# Replacements in a minibinder against O-spanin

The target was O-spanin from unclassified Caudoviricetes, possibly a single domain of that protein.

Target sequence: MVRSLLFCAALSMLLTACDWPEPETVEKPYPVSVYVPAELRSCPGLPSVPGPDATQRDVADYIVRLHAVAKECKVNLDTVDQILRDHEATVAASREEG

Starting binder: NEDKEIMEKALKLAIEVAEKGKEIDEEFVKAFKDFLGIEISEEEVIEFLNKEFDSKEKEYEFAKKLPDIFEIALEKMAEKLQ

Structure prediction before any mutation:
């Protein structure tokens, strides 16, 4: 196992000069619908709470930033949900034929 | 105006969670989901804070609890994917 991994790494280094264009087809084999990356399942780091000397404007700005981060997280969650739903629909349609 | 109502509804429910220890329930999660679908501005938030809070201390205490409230609400939204 380890020896095979080392051979693959060495071969990759030899091939980098020849053939590492961005082949569009490589992206298709990735199992986008197989799992949800941790980044998509969790928020980016939430902004730090302002200190006790914060003005009301500082507090309001903080709330706007929290909203923006949470909104990005929701977009990611909705994306994952759509991917999973599309995958389940495709699988269900295929199985109905059998 | 509708965006402002959506923002105020979500933030008022968040105040109940923060001040009264109310559990984050399905009503809040739905209001929070709607809230994430709108755009908000610093000025709209300032107006809300002035209307809802009569002391800087209460306003700041609310702000301190918001990240935890948001995190729990987001986790509950994620659970609906199952």

Every complex described here was modelled, and every binding outcome is a prediction from those models rather than a measurement.

## Round 1: I40Y and E42N

With I40Y and E42N, the binder's predicted engagement with the target was severely impaired relative to the starting design, the first reference. Binder I40, in the loop before helix 3, had rested against target V64 and H67. Binder E42, in helix 3, had formed a salt bridge with target R57 and touched A60 and the like-charged D61. The variant could not be placed reliably. Crowding by tyrosine, loss of the charge pair, or both may have been responsible.

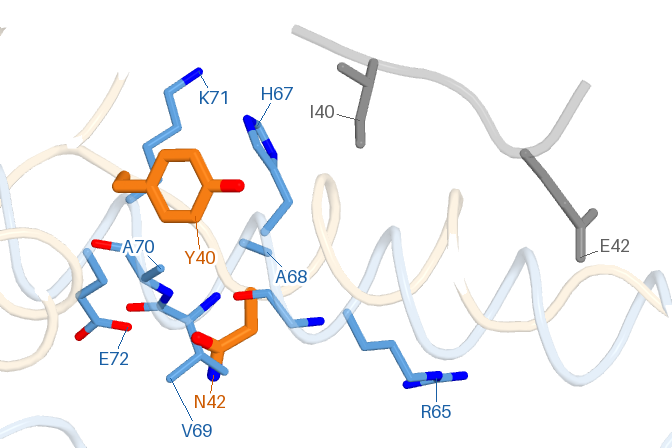
I40Y and E42N overlaid on the earlier pose near target R65 through E72, with old side chains gray, new ones orange and target residues blue. Each close-up shows one of several predicted models, with close polar atoms joined by dashes; the description keeps to bonds found in a majority of the models.

## Round 2: I38E, I40A and L66Y

In predicted binding, I38E, I40A and L66Y made the binder far inferior to the reference. The loop backbone at binder I38 had hydrogen-bonded to target H67 and K71, while binder L66, in helix 4, had met target I63 and L66. No dependable complex emerged. Removing two greasy loop side chains while enlarging a nearby one plausibly spoiled the fit, although their effects could not be separated.

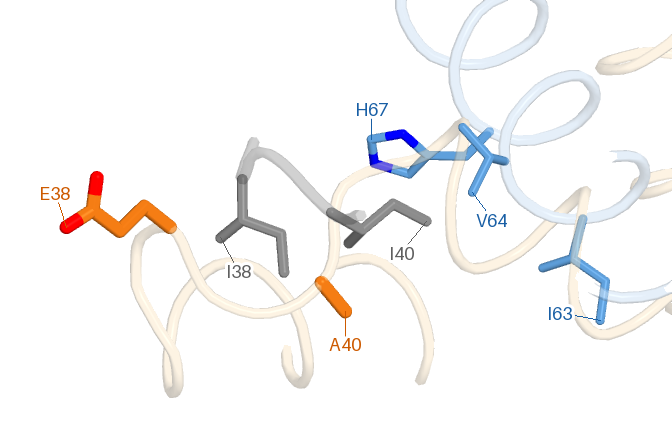
I40A and I38E superimposed on the earlier pose, with target I63, V64 and H67.

## Round 3: F35V, L36I and E43M

The F35V, L36I and E43M variant's modelled grip was far looser than before, and its position on the target was uncertain. In binder helix 2, F35 had touched target H67 and hydrogen-bonded to it through the backbone, and L36 had lain against A70, K71 and K74. Binder E43, in helix 3, had paired with target R57. Methionine removed that charge, and the beta-branched valine and isoleucine may have suited a helix poorly.

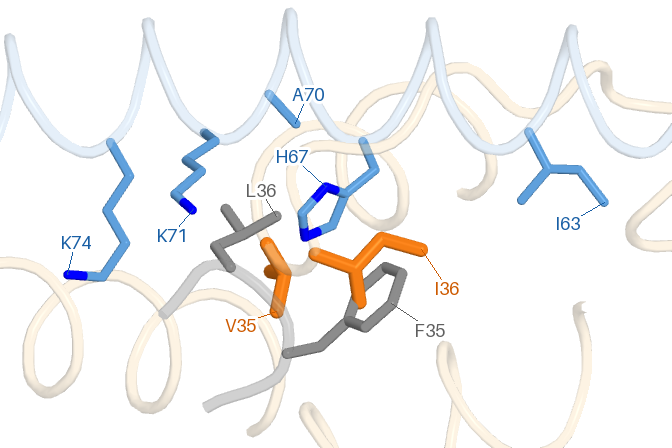
L36I and F35V overlaid on the earlier pose, with target I63, H67, A70, K71 and K74.

## Round 4: A63T, P67K and L81V

The predicted affinity of the A63T, P67K and L81V variant rose above the reference. All three sat in binder helix 4. A63 had only grazed target V59 and Y62, whereas threonine settled against both and against P50. P67 had touched target Y62 and L66, but lysine reached the target's loop, lying along L46 and V49 and hydrogen-bonding to the P47 backbone. V81 kept the leucine's contact with target D81 and traded L77 for V80.

Binder E71 also gained target L46, while some packing against target R57 and Q56 disappeared. Fuller coverage of the target's loop may explain the gain, though no replacement was isolated. All three were carried forward as the new reference.

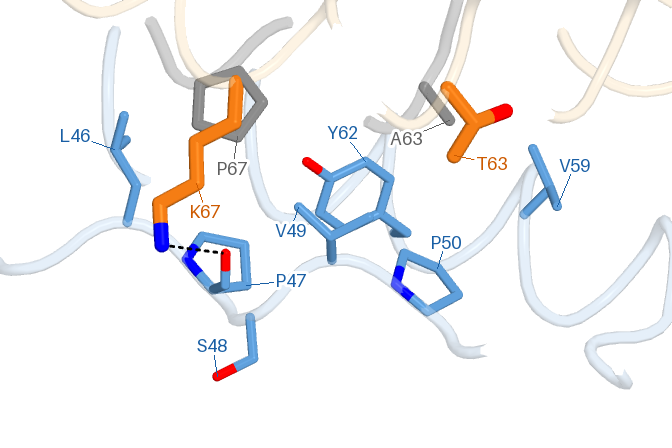
P67K and A63T beside target L46 through P50, V59 and Y62.

## Round 5: F70R and V81R

The short version for F70R and V81R was much worse predicted binding. In binder helix 4, F70 had covered target L66 and A70, and V81 had touched V80 and D81. The model found no convincing arrangement for the variant. Arginine might have paired with target D81, but putting charges against these largely nonpolar patches probably cost more.

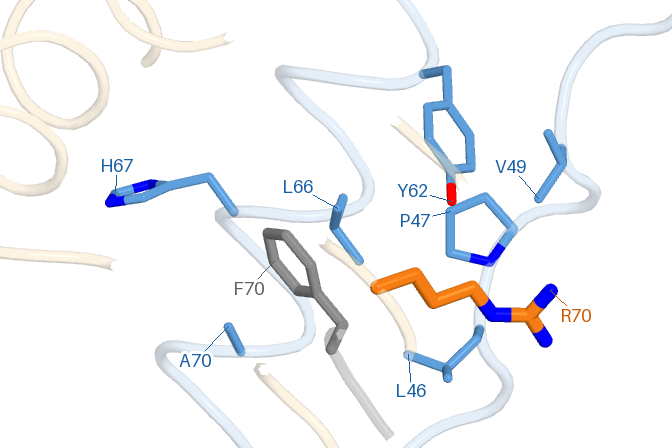
F70R with target L46, P47, V49, Y62, L66, H67 and A70.

## Round 6: F35L

With F35L adopted, the target was predicted to be held about equally tightly, so the reference stood. Leucine kept both the side-chain contact and the backbone hydrogen bond with target H67. An aromatic ring therefore appeared unnecessary at this helix 2 position.

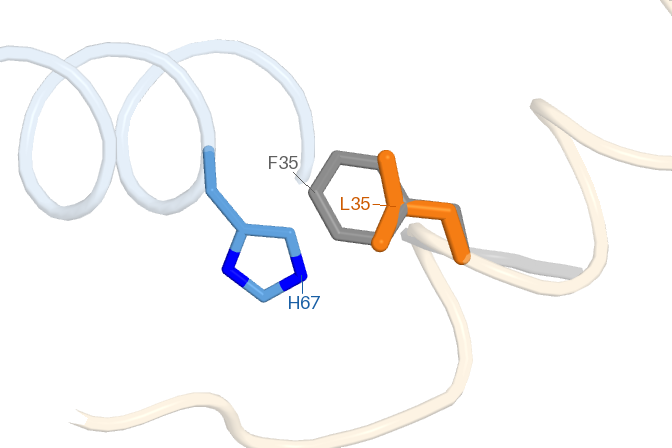
F35L next to target H67.

## Round 7: E75K

When the binder took on E75K, its predicted engagement was essentially preserved. Neither glutamate nor lysine at this helix 4 position made a lasting contact with the target, which probably explains why the charge reversal was tolerated. The reference kept E75.

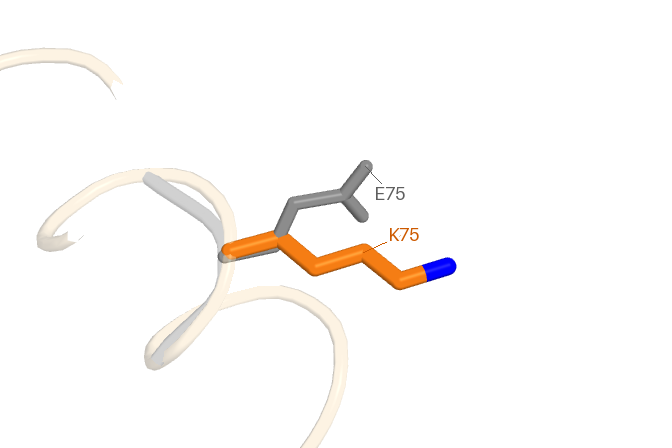
E75K, with no target residue near enough to draw.

## Round 8: L49Q

For binding the target, L49Q presumably left the binder far inferior to the reference. Binder L49, in helix 3, had nestled against target Q56, V59 and I63, and with glutamine no reliable complex formed in the model. Because this replacement came alone, the loss belonged to position 49. Glutamine is close to leucine in size, so the likely problem was its polar amide facing a hydrophobic patch.

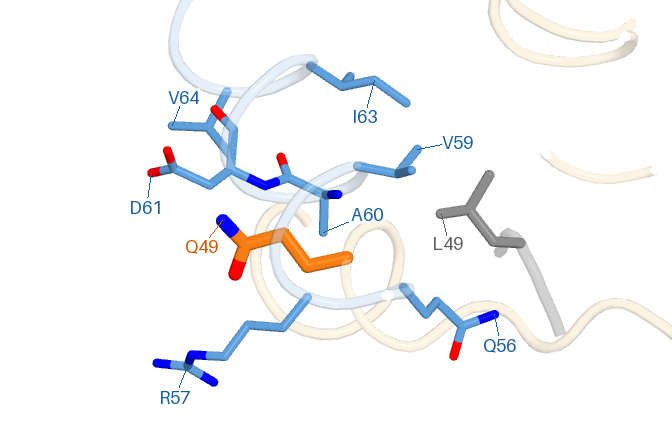
L49Q overlaid on the earlier pose, with target Q56, R57, V59, A60, D61, I63 and V64.

## Round 9: E39D, K67P and E79K

The E39D, K67P and E79K variant's computed grip was much looser than the reference's. Binder E39, in the loop, had only brushed target H67 and K71, and E79, in helix 4, had no stable partner. Proline could not supply the side-chain hydrogen bond from binder K67 to the target's P47 backbone. With no trustworthy placement and three simultaneous changes, however, the cause stayed open.

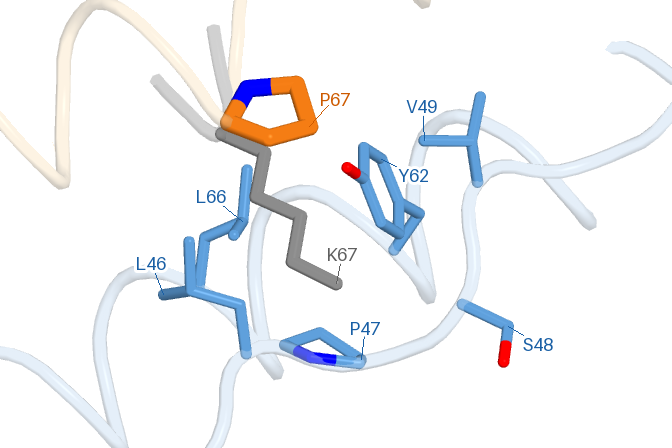
K67P with target L46 through V49, Y62 and L66.

## Round 10: F35Y, E43I and A78S

Predicted affinity sank far below the reference with F35Y, E43I and A78S. Binder F35 had met target H67, and A78, in helix 4, had met L77, while E43 no longer had a steady contact. The variant's binding mode was unresolved. Adding hydroxyl groups at the two packing positions may have been unfavorable, but the contacts did not account for so large a loss.

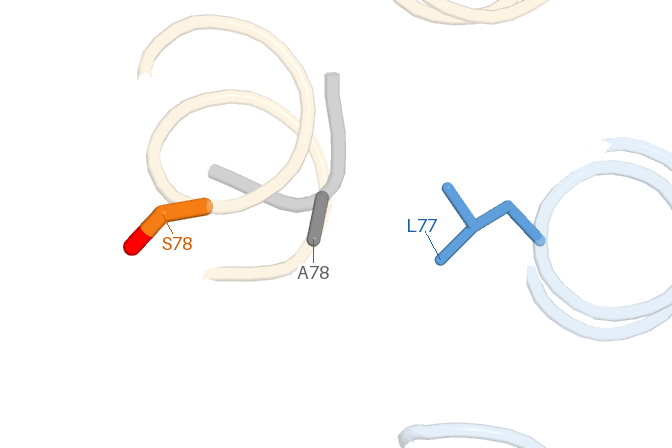
A78S superimposed on the earlier pose beside target L77.

## Round 11: E39Q, E42R and K56F

In short, E39Q, E42R and K56F likely bound far worse, and no credible complex was found. Binder E39 had made only light contacts, and K56, in helix 4, had just skimmed target A54. E42R put a positive charge where glutamate had paired with target R57. Repulsion was a reasonable suspect, particularly as round 1 had also removed that glutamate, but neither round changed it alone.

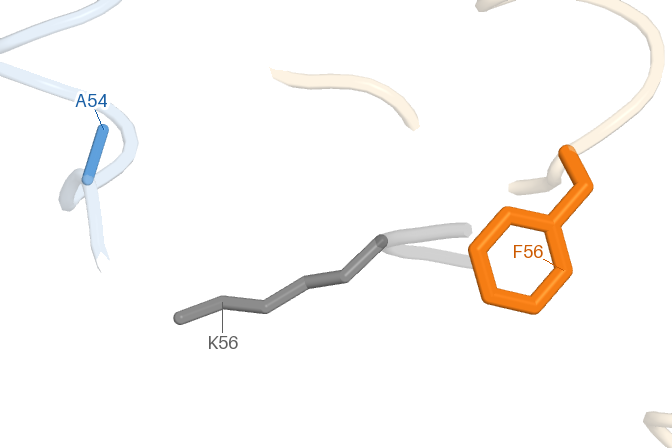
K56F overlaid on the earlier pose near target A54.

## Round 12: G37D

With G37D in place, the target was expected to be held more tightly. Glycine, at the end of binder helix 2, had made no steady contact, whereas aspartate formed a salt bridge with target K74. Binder K33 also came to rest against K74, the L36 backbone hydrogen-bonded to target K71, and binder I46 regained target R57. The acid apparently complemented this lysine-rich stretch and helped seat the neighboring residues. G37D joined the reference.

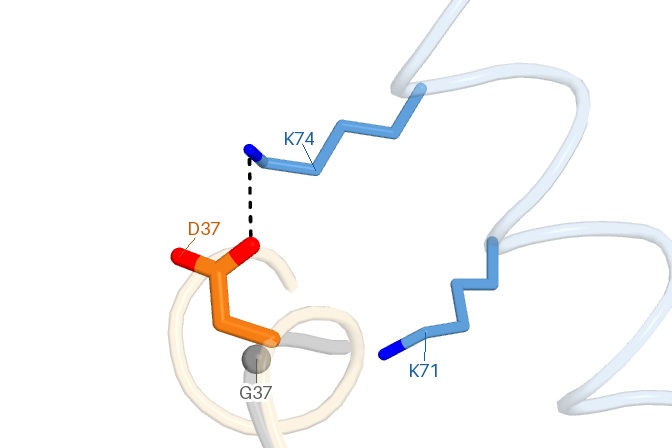
G37D beside target K71 and K74.

## Round 13: K67T and M77E

Once the binder took on K67T and M77E, its predicted engagement was impaired. Threonine kept target L46 and hydrogen-bonded to Y62, but lost V49 and the bond to the P47 backbone. Binder M77, in helix 4, had lain against target K74 and L77, whereas glutamate only grazed L77 and formed no salt bridge with K74.

Hydrogen bonds from binder L36 to target K71 and from binder Y60 to the target's P50 backbone also vanished. Shorter reach at 67 or lost hydrophobic surface at 77 could have explained the decline.

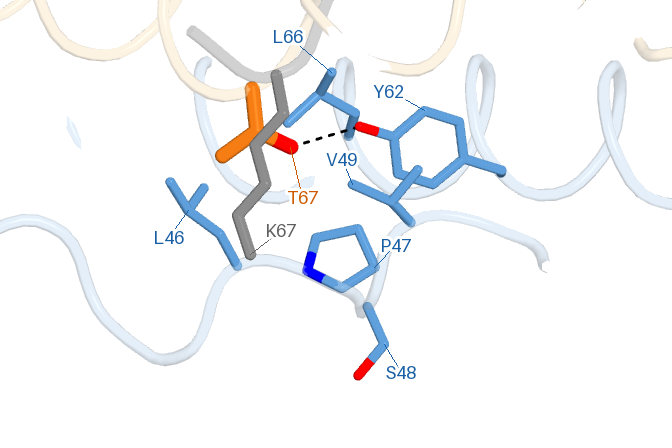
K67T with target L46 through V49, Y62 and L66.

## Round 14: A31E and K80E

In terms of predicted binding, A31E and K80E made the binder superior to the reference, and both were kept. Neither position, in binder helices 2 and 4 respectively, touched the target steadily before or after, so contacts did not explain the gain. A more negative binder might have suited the basic residues on this target face, although the opposite shift in round 7 had made little difference.

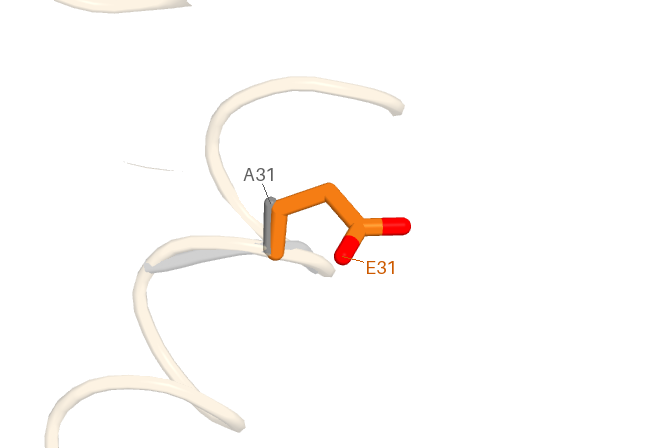
A31E, with no target residue within drawing distance.

## Round 15: K67P and A78K

The K67P and A78K variant's modelled grip was no tighter or looser than before, and the reference was retained. Proline touched target V49 but gave up L46 and the P47 hydrogen bond. Lysine at binder position 78 kept target L77 and also reached C43. The changes may have offset each other, or both may have mattered little. Either way, K67 appeared dispensable here, making proline alone a less convincing explanation for round 9.

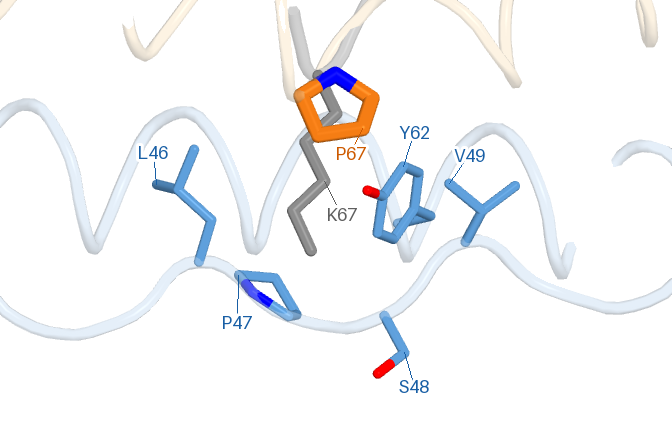
K67P with target L46 through V49 and Y62.

## Round 16: L36F

The L36F variant's affinity probably fell below the reference. Phenylalanine kept target A70 and K74 and added H67, but lost the leucine's packing and backbone hydrogen bond with K71. Although binder F70 gained target H67, binder I38 lost its hydrogen bond to that residue, binder L49 left target V59, and binder M77 left K74. The larger ring seemed to displace its neighbors.

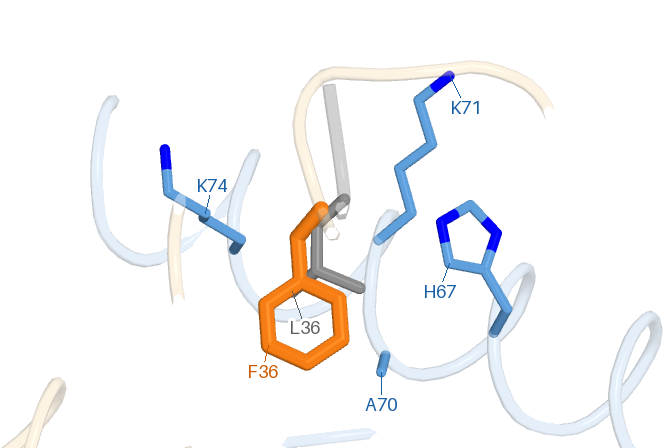
L36F among target H67, A70, K71 and K74.

## Round 17: K64M

The short version for K64M was likely no change in binding. Lysine and methionine at this helix 4 position both made only glancing contact with target V49, so the more hydrophobic side chain apparently had little to bury. K64 stayed in the reference.

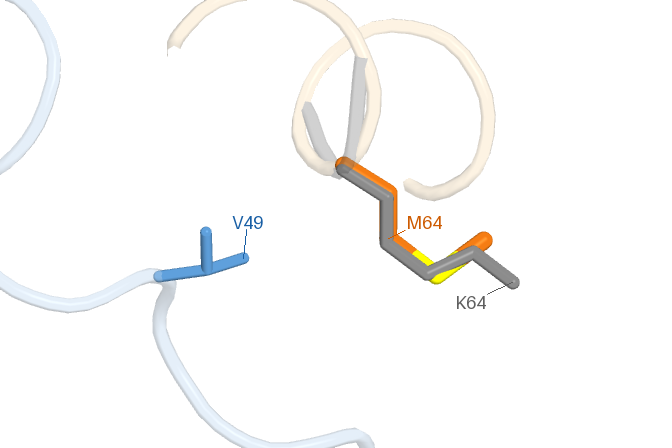
K64M near target V49.

## Round 18: F70Y

With F70Y, the target was predicted to be held about as tightly as before. Tyrosine kept target L66 and A70 and added both packing and a hydrogen bond with H67. Elsewhere, binder L49 lost target Q56 and V59, which may have cancelled any benefit. The reference kept phenylalanine.

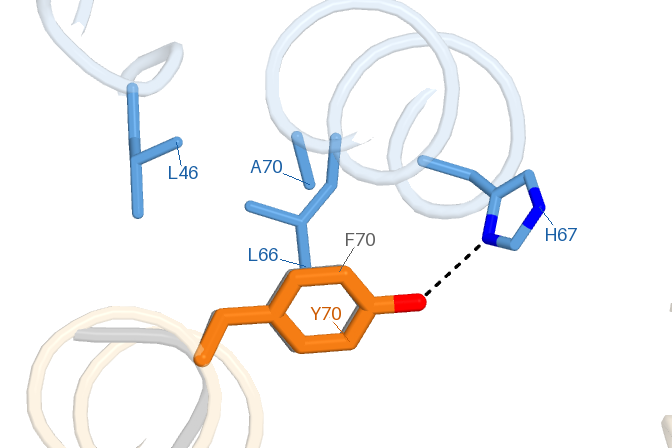
F70Y with target L46, L66, H67 and A70.

## Round 19: L36R and V81I

With L36R and V81I, the binder's expected engagement was greatly impaired. Arginine retained target A70, K71 and K74 and added a backbone hydrogen bond to H67, but it placed a positive charge beside those lysines. Isoleucine kept target L77 and V80 and lost D81.

Binder F32 gained target A70, yet binder D37 lost its salt bridge to K74, K33 lost the same partner, and Y60 lost its hydrogen bond to the target's P50 backbone. Disruption around K74 was a plausible cause, though V81I could not be excluded.

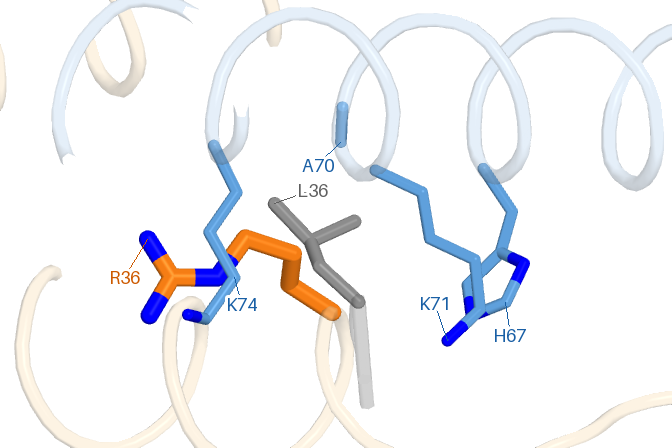
L36R among target H67, A70, K71 and K74.

## The final design

The best design was the round 14 variant, carrying A31E, G37D, A63T, P67K, K80E and L81V. It was predicted to bind far better than the starting design, with a confidently modelled interface.

Final binder: NEDKEIMEKALKLAIEVAEKGKEIDEEFVKEFKDFLDIEISEEEVIEFLNKEFDSKEKEYEFTKKLKDIFEIALEKMAEEVQ

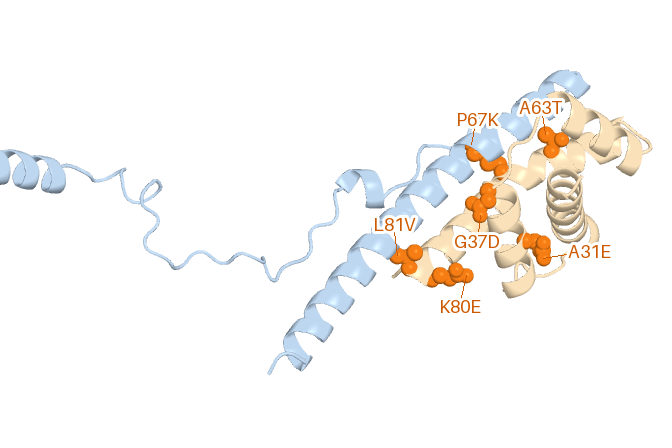
The whole final complex, with the target pale blue, the binder pale orange and side chains that differ from the start as orange spheres.

## What the predictions favored against O-spanin

The predictions favored hydrophobic coverage of the target's helical face from V59 to V80. Binder L49 was the clearest requirement, since a polar replacement alone brought a large predicted loss. Binder I40, V45, I46, L66, F70, L74, M77, A78 and V81 supplied much of the remaining nonpolar surface, though most were never changed singly. Position 35 accepted phenylalanine or leucine and position 70 phenylalanine or tyrosine, while position 36 did best with leucine.

Around that core, the models favored acids opposite the target's basic residues. D37 against target K74 was the only isolated gain, and binder E39 and E42 paired with target K71 and R57 in the final complex. The binder backbone at 35, 36 and 38 bonded to target H67 or K71, and binder N50 and E59 bonded to target Q56. Binder Y60, T63, K67 and E71 covered the target's L46 to P52 loop, although K67 could be exchanged for proline alongside A78K.

The predictions argued against a polar residue at binder position 49 and a bulky ring at 36. Less firmly, because those replacements came in combinations, they disfavored arginine at 36 or 42, charge at 70, 77 or 81, and changes to the loop isoleucines at 38 and 40.